Client: The target is a bacterial four-helix bundle protein, with this sequence: MVHSHEDLEVWKRAMDLVDSIYGITNQLPDSERFGLVSQMQRASVSVPANIAEGCGRESTKDLLRHLAIAQGSLSELRTLILITQRRNYVKKEVTTENLKLSETVARLLSGFRRSLRKKLSEG

The starting nanobody is: EVQVVESGGGLVQPGGSLRLSCAASGFTLSFSVYVIAWYRQAPGNQHERVAIINGNGNTYYRDSVKGRFTISRDNAKNTGYLQMNSLKSEDTAVYYCATWSGLYRWRSAGRMYWGQGTQVTVSS

This is the structural model for those sequences.
Amino acid sequence: MVHSHEDLEVWKRAMDLVDSIYGITNQLPDSERFGLVSQMQRASVSVPANIAEGCGRESTKDLLRHLAIAQGSLSELRTLILITQRRNYVKKEVTTENLKLSETVARLLSGFRRSLRKKLSEG
Amino acid sequence: EVQVVESGGGLVQPGGSLRLSCAASGFTLSFSVYVIAWYRQAPGNQHERVAIINGNGNTYYRDSVKGRFTISRDNAKNTGYLQMNSLKSEDTAVYYCATWSGLYRWRSAGRMYWGQGTQVTVSS
């Protein structure tokens, strides 16, 4: 078990995604302040926050529960990025790279969850 | 490193016009990917976004300046502009240009680059 979530590749990439999402939301129209801006920022922050919360627990079962919440927030965020793209609010290259980063985080989350489930079944 | 420099501020009478320029340099990406925004800060107030032009050319304005201000960009010159018409005393502020992309590049995604500001004073 990792002693600090700050050593996890998944947490580091999730933090990068937060930074990138703030780059997107800072260029949205004022009319989206309580819509896409709010929803995207909250969903993006939720990903590394739940990874950190889960890693602060002693139970592998509790860690898996928080990682499932992180995965859900990431799915929500991906949809919001796609909505931003469909609205043509930002240059497509920006949203495309953010979708790639979100896929990297998703892959790392899935691998982490798989490893933890294996640990539970062995124990 | 990305740098931006504002120019074009000054003293004008109410109803007057000014054109602000934002000259940008030092990009590691195509300038067309970067957003250009104008913010302003009046004495004793928080800064506020006045206008923004995205890399796809879409523009958004604060309600109080709609119809009076026009943001534009010249990607060939790496320059953004804010045309300010029908100026009012409440437009008096230091105007700042900001630029960013939101592209993931190691640790630089979403990093905003700010100029030093240019004073606009509207006074009768």
């Amino acid at each position: 078990m990792v002693h600090s979530h700050e050593d996890l590749e998944v947490w580091k990439r999730a933090m990068d995604l937060v930074d990138s999402i703030y780059g997107i939301t800072n260029q949205l129209p004022d009319s989206e302040r309580f819509g896409l801006v709010s929803q995207m920022q909250r969903a993006s922050v939720s990903v590394p926050a739940n990874i950190a919360e889960g890693c602060g627990r002693e139970s592998t079962k509790d860690l898996l529960r928080h990682l499932a919440i992180a995965q859900g927030s990431l799915s929500e965020l991906r949809t919001l990025i796609l909505i931003t793209q469909r609205r043509n609010y930002v240059k497509k290259e920006v949203t495309t790279e953010n979708l790639k980063l979100s896929e990297t985080v998703a892959r790392l989350l899935s691998g982490f969850r798989r490893s933890l489930r294996k640990k539970l079944s062995e124990g | 490193e990305v740098q931006v420099v504002e120019s074009g501020g000054g003293l004008v009478q109410p109803g007057g016009s000014l054109r602000l320029s934002c000259a940008a340099s030092g990009f590691t990406l195509s300038f067309s990917v970067y957003v250009i925004a104008w913010y302003r800060q009046a004495p004793g107030n928080q800064h506020e976004r006045v206008a923004i032009i995205n890399g796809n050319g879409n523009t958004y304005y604060r309600d109080s300046v709609k119809g009076r201000f026009t943001i534009s960009r010249d990607n060939a010159k790496n320059t953004g502009y804010l045309q300010m018409n029908s100026l009012k005393s409440e437009d008096t502020a230091v105007y700042y240009c900001a630029t960013w992309s939101g592209l993931y590049r190691w640790r630089s995604a979403g990093r905003m680059y700010w100029g030093q500001g240019t004073q606009v004073t509207v006074s009768s």

Where does it sit?

Consultant: Across two helices and their adjoining loops, roughly target residues 19–30 and 88–101. All structures and binding changes here are computational predictions, not observations. Numbering runs sequentially along each chain, without an antibody scheme. The binder's CDR3 lies against the helices, CDR1 and CDR2 meet target Gln27 and the loops, and framework Arg49 pairs with target Asp30.

Client: How does the Trp100Lys variant compare with the starting design in predicted affinity?

Consultant: It is predicted to fall far short. In CDR3, Trp100 rests against target Gly23, Asn26 and Gln27 and hydrogen-bonds to the Gly23 backbone. With lysine, no reliable binding arrangement emerges, perhaps because burying a charge against this uncharged patch is costly. The starting design remains the parent, the best so far on which each mutation is made.

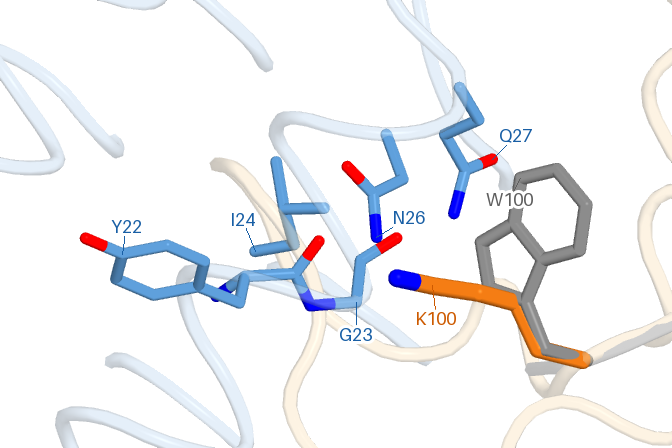
Trp100Lys is overlaid on the parent's pose, with the old side chain gray, the new one orange, and target residues including Gly23, Asn26 and Gln27 blue. Each close-up shows one of several predicted models, with close polar atoms joined by dashes; a bond that most other predictions lack is treated as absent in the text.

Client: If we introduce Ser32Arg, should the binder improve?

Consultant: No, expect a decline. Ser32 in CDR1 only grazes target Lys91, and the arginine variant cannot be placed with confidence. A long, positive side chain probably sits poorly beside that lysine.

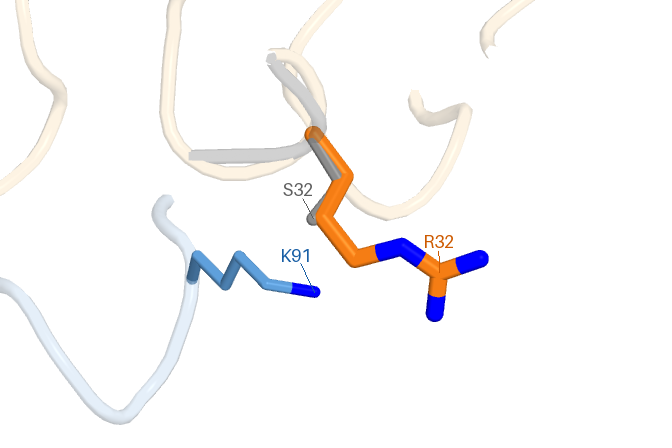
Ser32Arg is laid onto the parent's pose beside target Lys91.

Client: With Trp100Gly, does the binder hold on any differently?

Consultant: Yes, it is predicted to lose some hold. Glycine removes the ring covering target Gly23, Asn26 and Gln27, and no dependable pose results. Lost packing and a floppier CDR3 could both contribute.

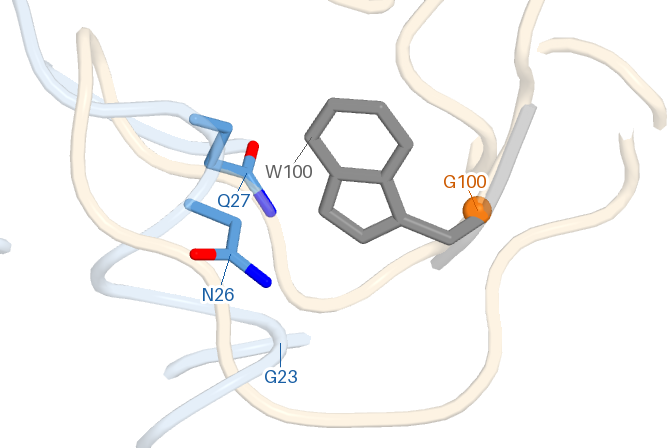
Trp100Gly is superimposed on the parent near target Gly23, Asn26 and Gln27.

Client: Would one expect Tyr104Ser to bind less well than the parent?

Consultant: No, better binding is predicted. The CDR3 tyrosine hydrogen-bonds to target Asp16 and lies against both it and Leu101. Serine gives up Asp16, keeps Leu101 and bonds to the backbone of target Glu97. A small polar group apparently suffices here, and this variant becomes the parent.

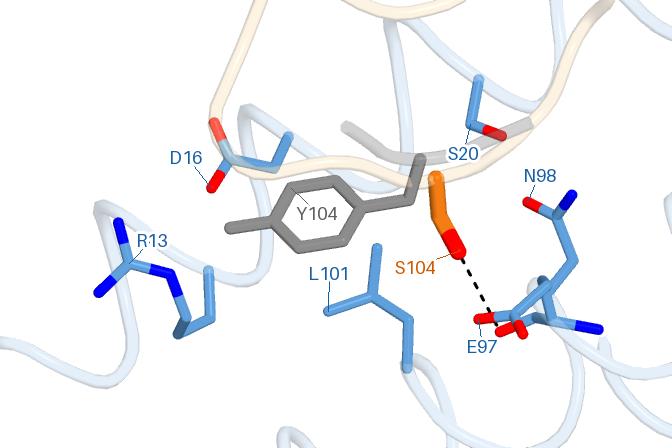
Tyr104Ser appears with target Asp16, Glu97 and Leu101.

Client: What happens to binding with Tyr60Ile?

Consultant: It is predicted to be roughly unchanged. Either CDR2 side chain leans on target Pro29, suggesting that nonpolar contact is enough. Elsewhere, binder Asn54 gains a hydrogen bond to target Gln27, while binder Ile52 leaves that glutamine and binder Arg49 loses its bond to target Leu28. The parent keeps tyrosine.

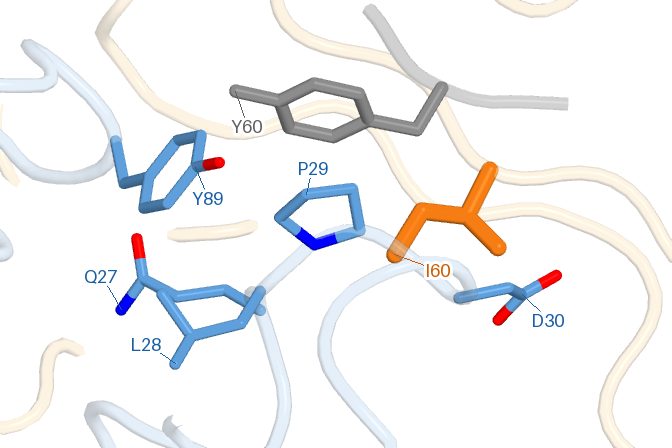
Tyr60Ile is shown by target Gln27, Leu28 and Pro29.

Client: How does Asn54Leu compare with the parent?

Consultant: Its computed binding falls far short. Asn54 in CDR2 hydrogen-bonds to the backbone of target Tyr89, whereas the leucine variant finds no convincing pose. Leucine is similar in size but cannot make that bond, so it may leave a buried backbone group without a partner.

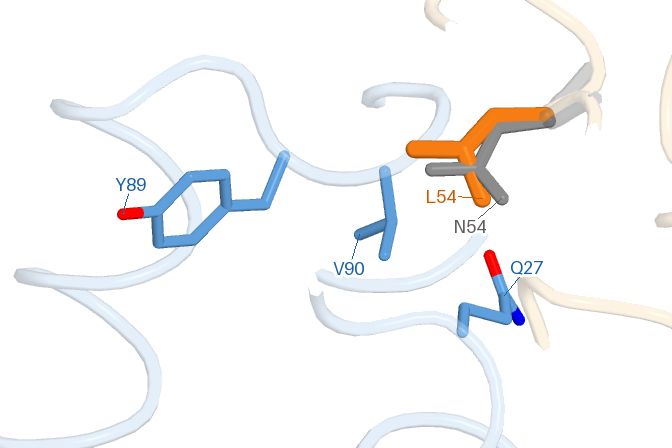
Asn54Leu is overlaid on the parent's pose near target Gln27, Tyr89 and Val90.

Client: Should we expect Val35Ala to improve the binder?

Consultant: Yes, a large improvement is expected. Both residues touch target Gln27 from CDR1, but with alanine, binder Asn54 also settles against Gln27 and binder Asn58 bonds to the backbone of target Tyr89. The smaller side chain may relieve crowding and let CDR2 seat more closely. Ala35 joins Ser104 in the parent.

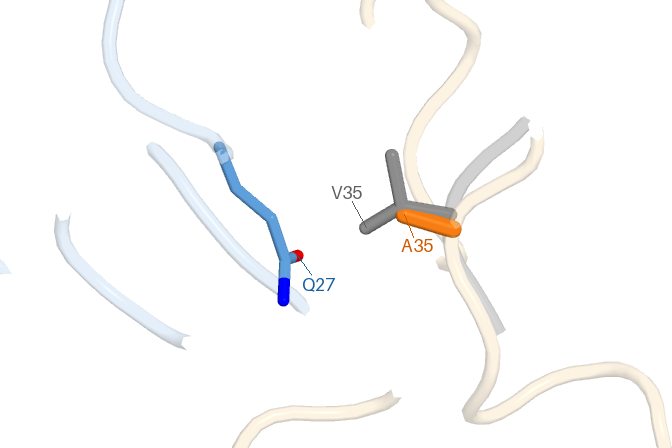
Val35Ala is drawn with target Gln27.

Client: If we swap in Ser32Tyr, does the hold change?

Consultant: Yes, the modelled hold is much weaker. Tyrosine presses against target Lys91, which serine only skims, but the binder's Asn54 packing and Asn58 bond just described both disappear. Bulk here may push CDR2 out of position, costing more than the added contact earns.

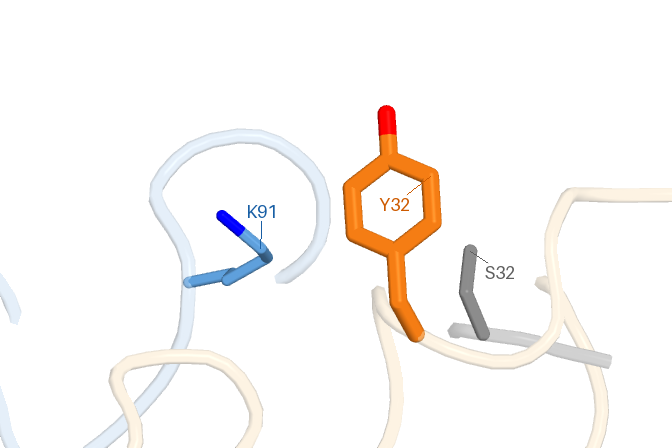
Ser32Tyr appears beside target Lys91.

Client: Is the Gly55Glu variant expected to bind less well than the parent?

Consultant: Yes, weaker binding is predicted. In CDR2, glutamate turns a glancing contact with target Lys91 into packing. CDR3 gains contacts too, including a salt bridge from Arg105 to target Glu93. However, binder Asn56, Asn58 and Ser101 lose hydrogen bonds to target Val90, Tyr89 and Gln27, respectively. Glycine may permit a turn shape that supports this network.

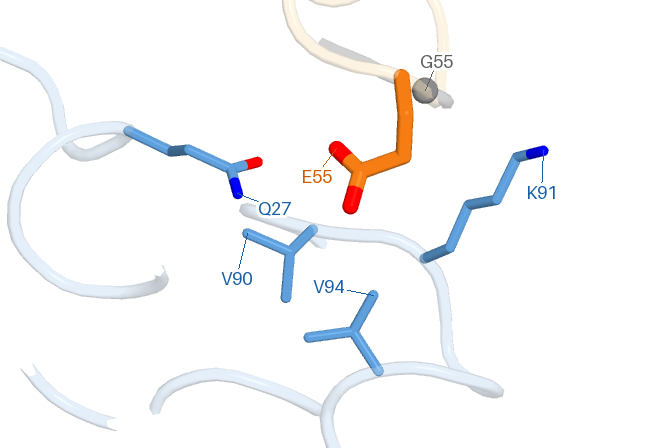
Gly55Glu is shown with target Gln27, Val90, Lys91 and Val94.

Client: What happens if we go with Trp100Thr?

Consultant: Predicted binding stays about level. Threonine keeps only target Gln27 among tryptophan's partners, and binder Asn58 loses its bond to target Tyr89, but binder Met112 now meets target Asn26. A compact, uncharged residue seems adequate, possibly with that help from methionine. The parent retains Trp100.

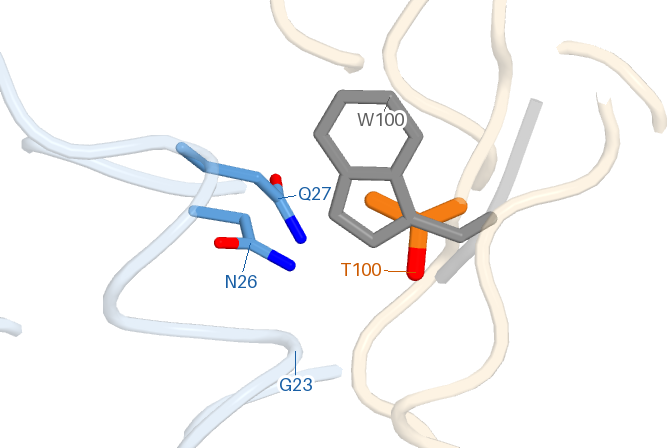
Trp100Thr is drawn near target Gly23, Asn26 and Gln27.

Client: How does Trp100Gly compare with the parent now that it carries Ala35 and Ser104?

Consultant: It again falls short in the predictions. Glycine keeps no stable contact in place of tryptophan's, and the binder adopts a different pose. Set beside threonine, this suggests that the position needs some side chain against target Gln27, or a less flexible backbone.

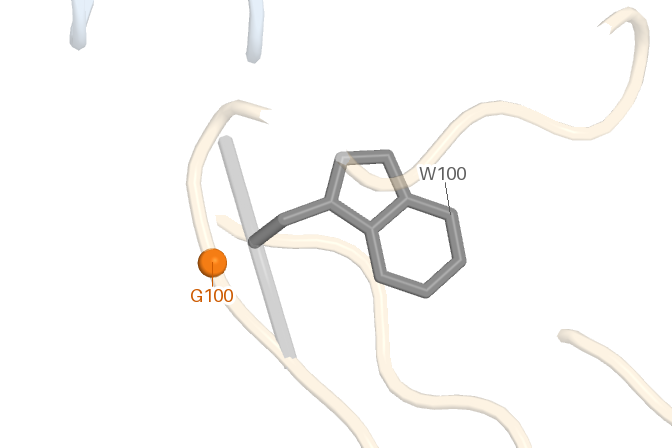
Trp100Gly is shown with the parent laid onto the variant's pose and no target residue close enough to draw.

Client: If we introduce Asn54Ile, should we expect improvement?

Consultant: No, expect a steep decline. In this parent, Asn54 bonds to the backbones of both target Gln27 and Tyr89. Isoleucine's side chain can do neither, and no trustworthy pose emerges. Together with leucine, it points to a need for polar bonding here.

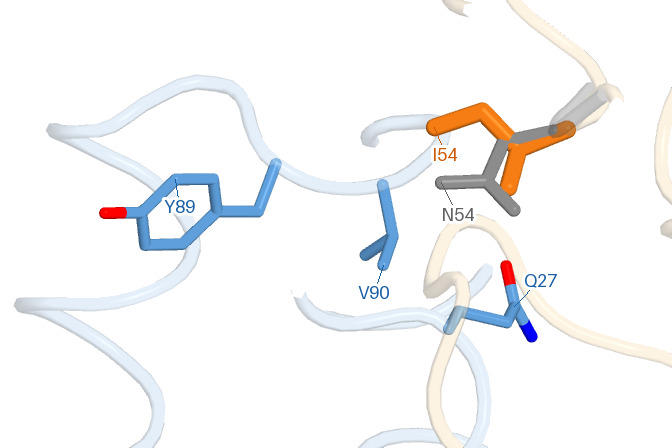
Asn54Ile is superimposed on the parent beside target Gln27, Tyr89 and Val90.

Client: Does Gly102Phe hold onto the target any differently?

Consultant: Yes, its predicted grip is far weaker. Gly102 in CDR3 bonds through its backbone to target Asn98, while the phenylalanine variant has no well-defined placement. The loop probably runs too close to the helices to admit a ring.

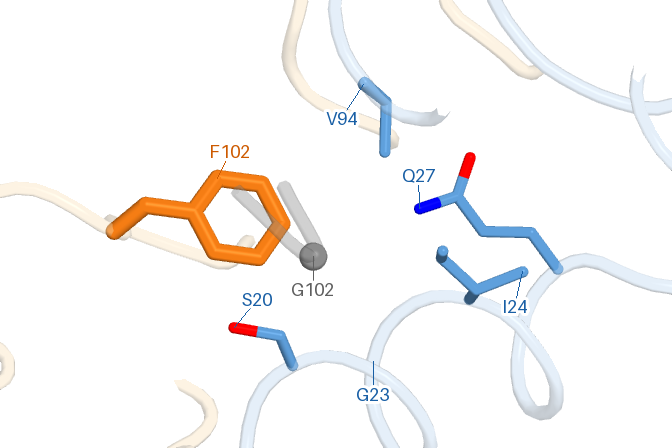
Gly102Phe is overlaid on the parent's pose among target Ser20, Gly23, Ile24, Gln27 and Val94.

Client: Would one expect Ser104Tyr to bind less well than the parent?

Consultant: No, comparable binding is predicted. Serine here touches only target Leu101. Tyrosine keeps that, adds target Asp16 and bonds through its backbone to target Ser20. Serine's earlier advantage is not apparent alongside Ala35, so a mutation's value may depend on its background. Ser104 stays.

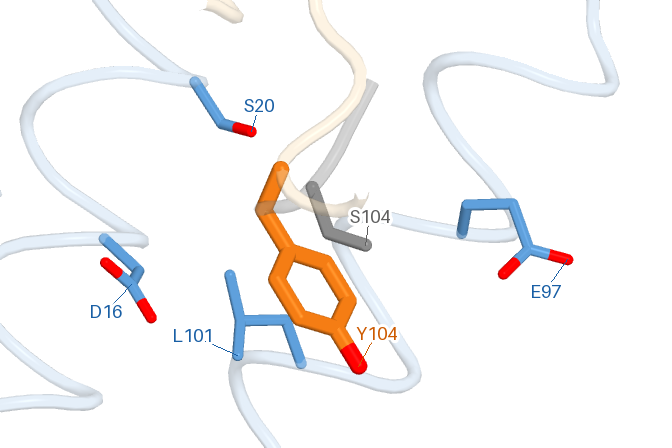
Ser104Tyr appears with target Asp16, Ser20, Glu97 and Leu101.

Client: What happens to binding with Ser32Asp?

Consultant: Little change is predicted. Aspartate replaces serine's faint contact with a salt bridge to target Lys91. Exposed charge pairs often barely repay the cost of shedding water, which may apply here. The parent keeps serine.

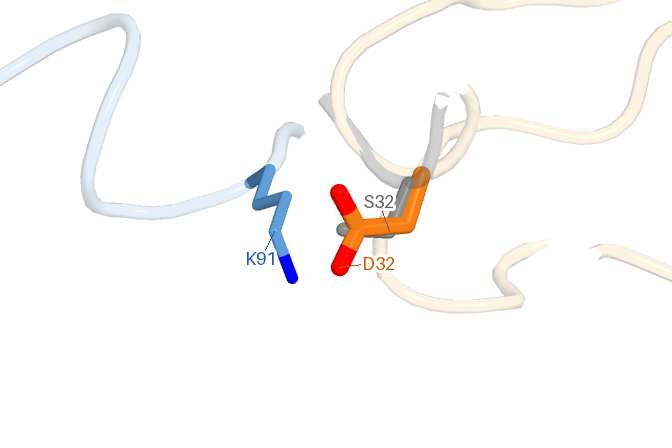
Ser32Asp is drawn beside target Lys91.

Client: How does Trp106Leu compare with the parent in computed affinity?

Consultant: It is predicted to outperform the parent. Neither residue makes lasting contact with the target, so direct contacts do not explain the gain. Nearby in CDR3, Ser104 and Arg105 gain hydrogen bonds to target Glu97, and Arg105 pairs with target Glu93, although binder Asn58 loses its bond to target Tyr89. Leucine may let the loop settle more favorably, and it is carried forward.

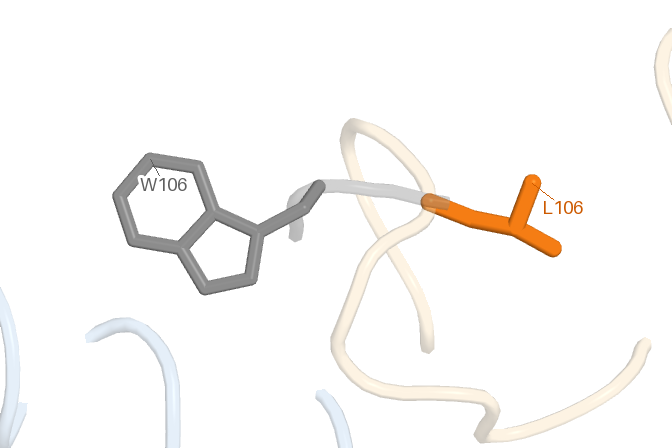
Trp106Leu is shown with the parent laid onto the variant's pose, without any target residue in drawing range.

Client: Which variant ranks highest overall?

Consultant: The one combining Val35Ala, Tyr104Ser and Trp106Leu. It is predicted to bind far better than the start, with a confidently modelled interface. Its sequence is: EVQVVESGGGLVQPGGSLRLSCAASGFTLSFSVYAIAWYRQAPGNQHERVAIINGNGNTYYRDSVKGRFTISRDNAKNTGYLQMNSLKSEDTAVYYCATWSGLSRLRSAGRMYWGQGTQVTVSS

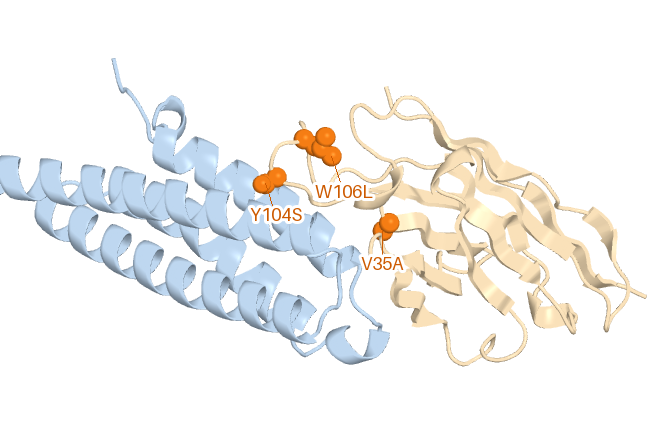
The whole complex shows the target in pale blue and the binder in pale orange, with Ala35, Ser104 and Leu106 as orange spheres.

Client: What does this target want from a binder?

Consultant: The predictions favor a close, uncrowded fit around target Gln27, made by the binder's small Ala35, nonpolar Ile52, polar Asn54 and Trp100, for which threonine can stand in. Binder Asn54, Asn56 and Asn58 hydrogen-bond to the target backbone from Asn88 to Val90. Binder Arg49 pairs with target Asp30, and either tyrosine or isoleucine at binder position 60 covers target Pro29.

Along the target helix bearing Glu93 and Glu97, the favored CDR3 has Gly102 for close approach, Leu103 for packing and Arg105 for complementary charge. Serine does at least as well as tyrosine at 104, and leucine is preferred to tryptophan at 106.

In the binder, the predictions argue against bulky residues at 32, hydrophobic replacements at 54, glutamate at 55, lysine or glycine at 100, and a large ring at 102.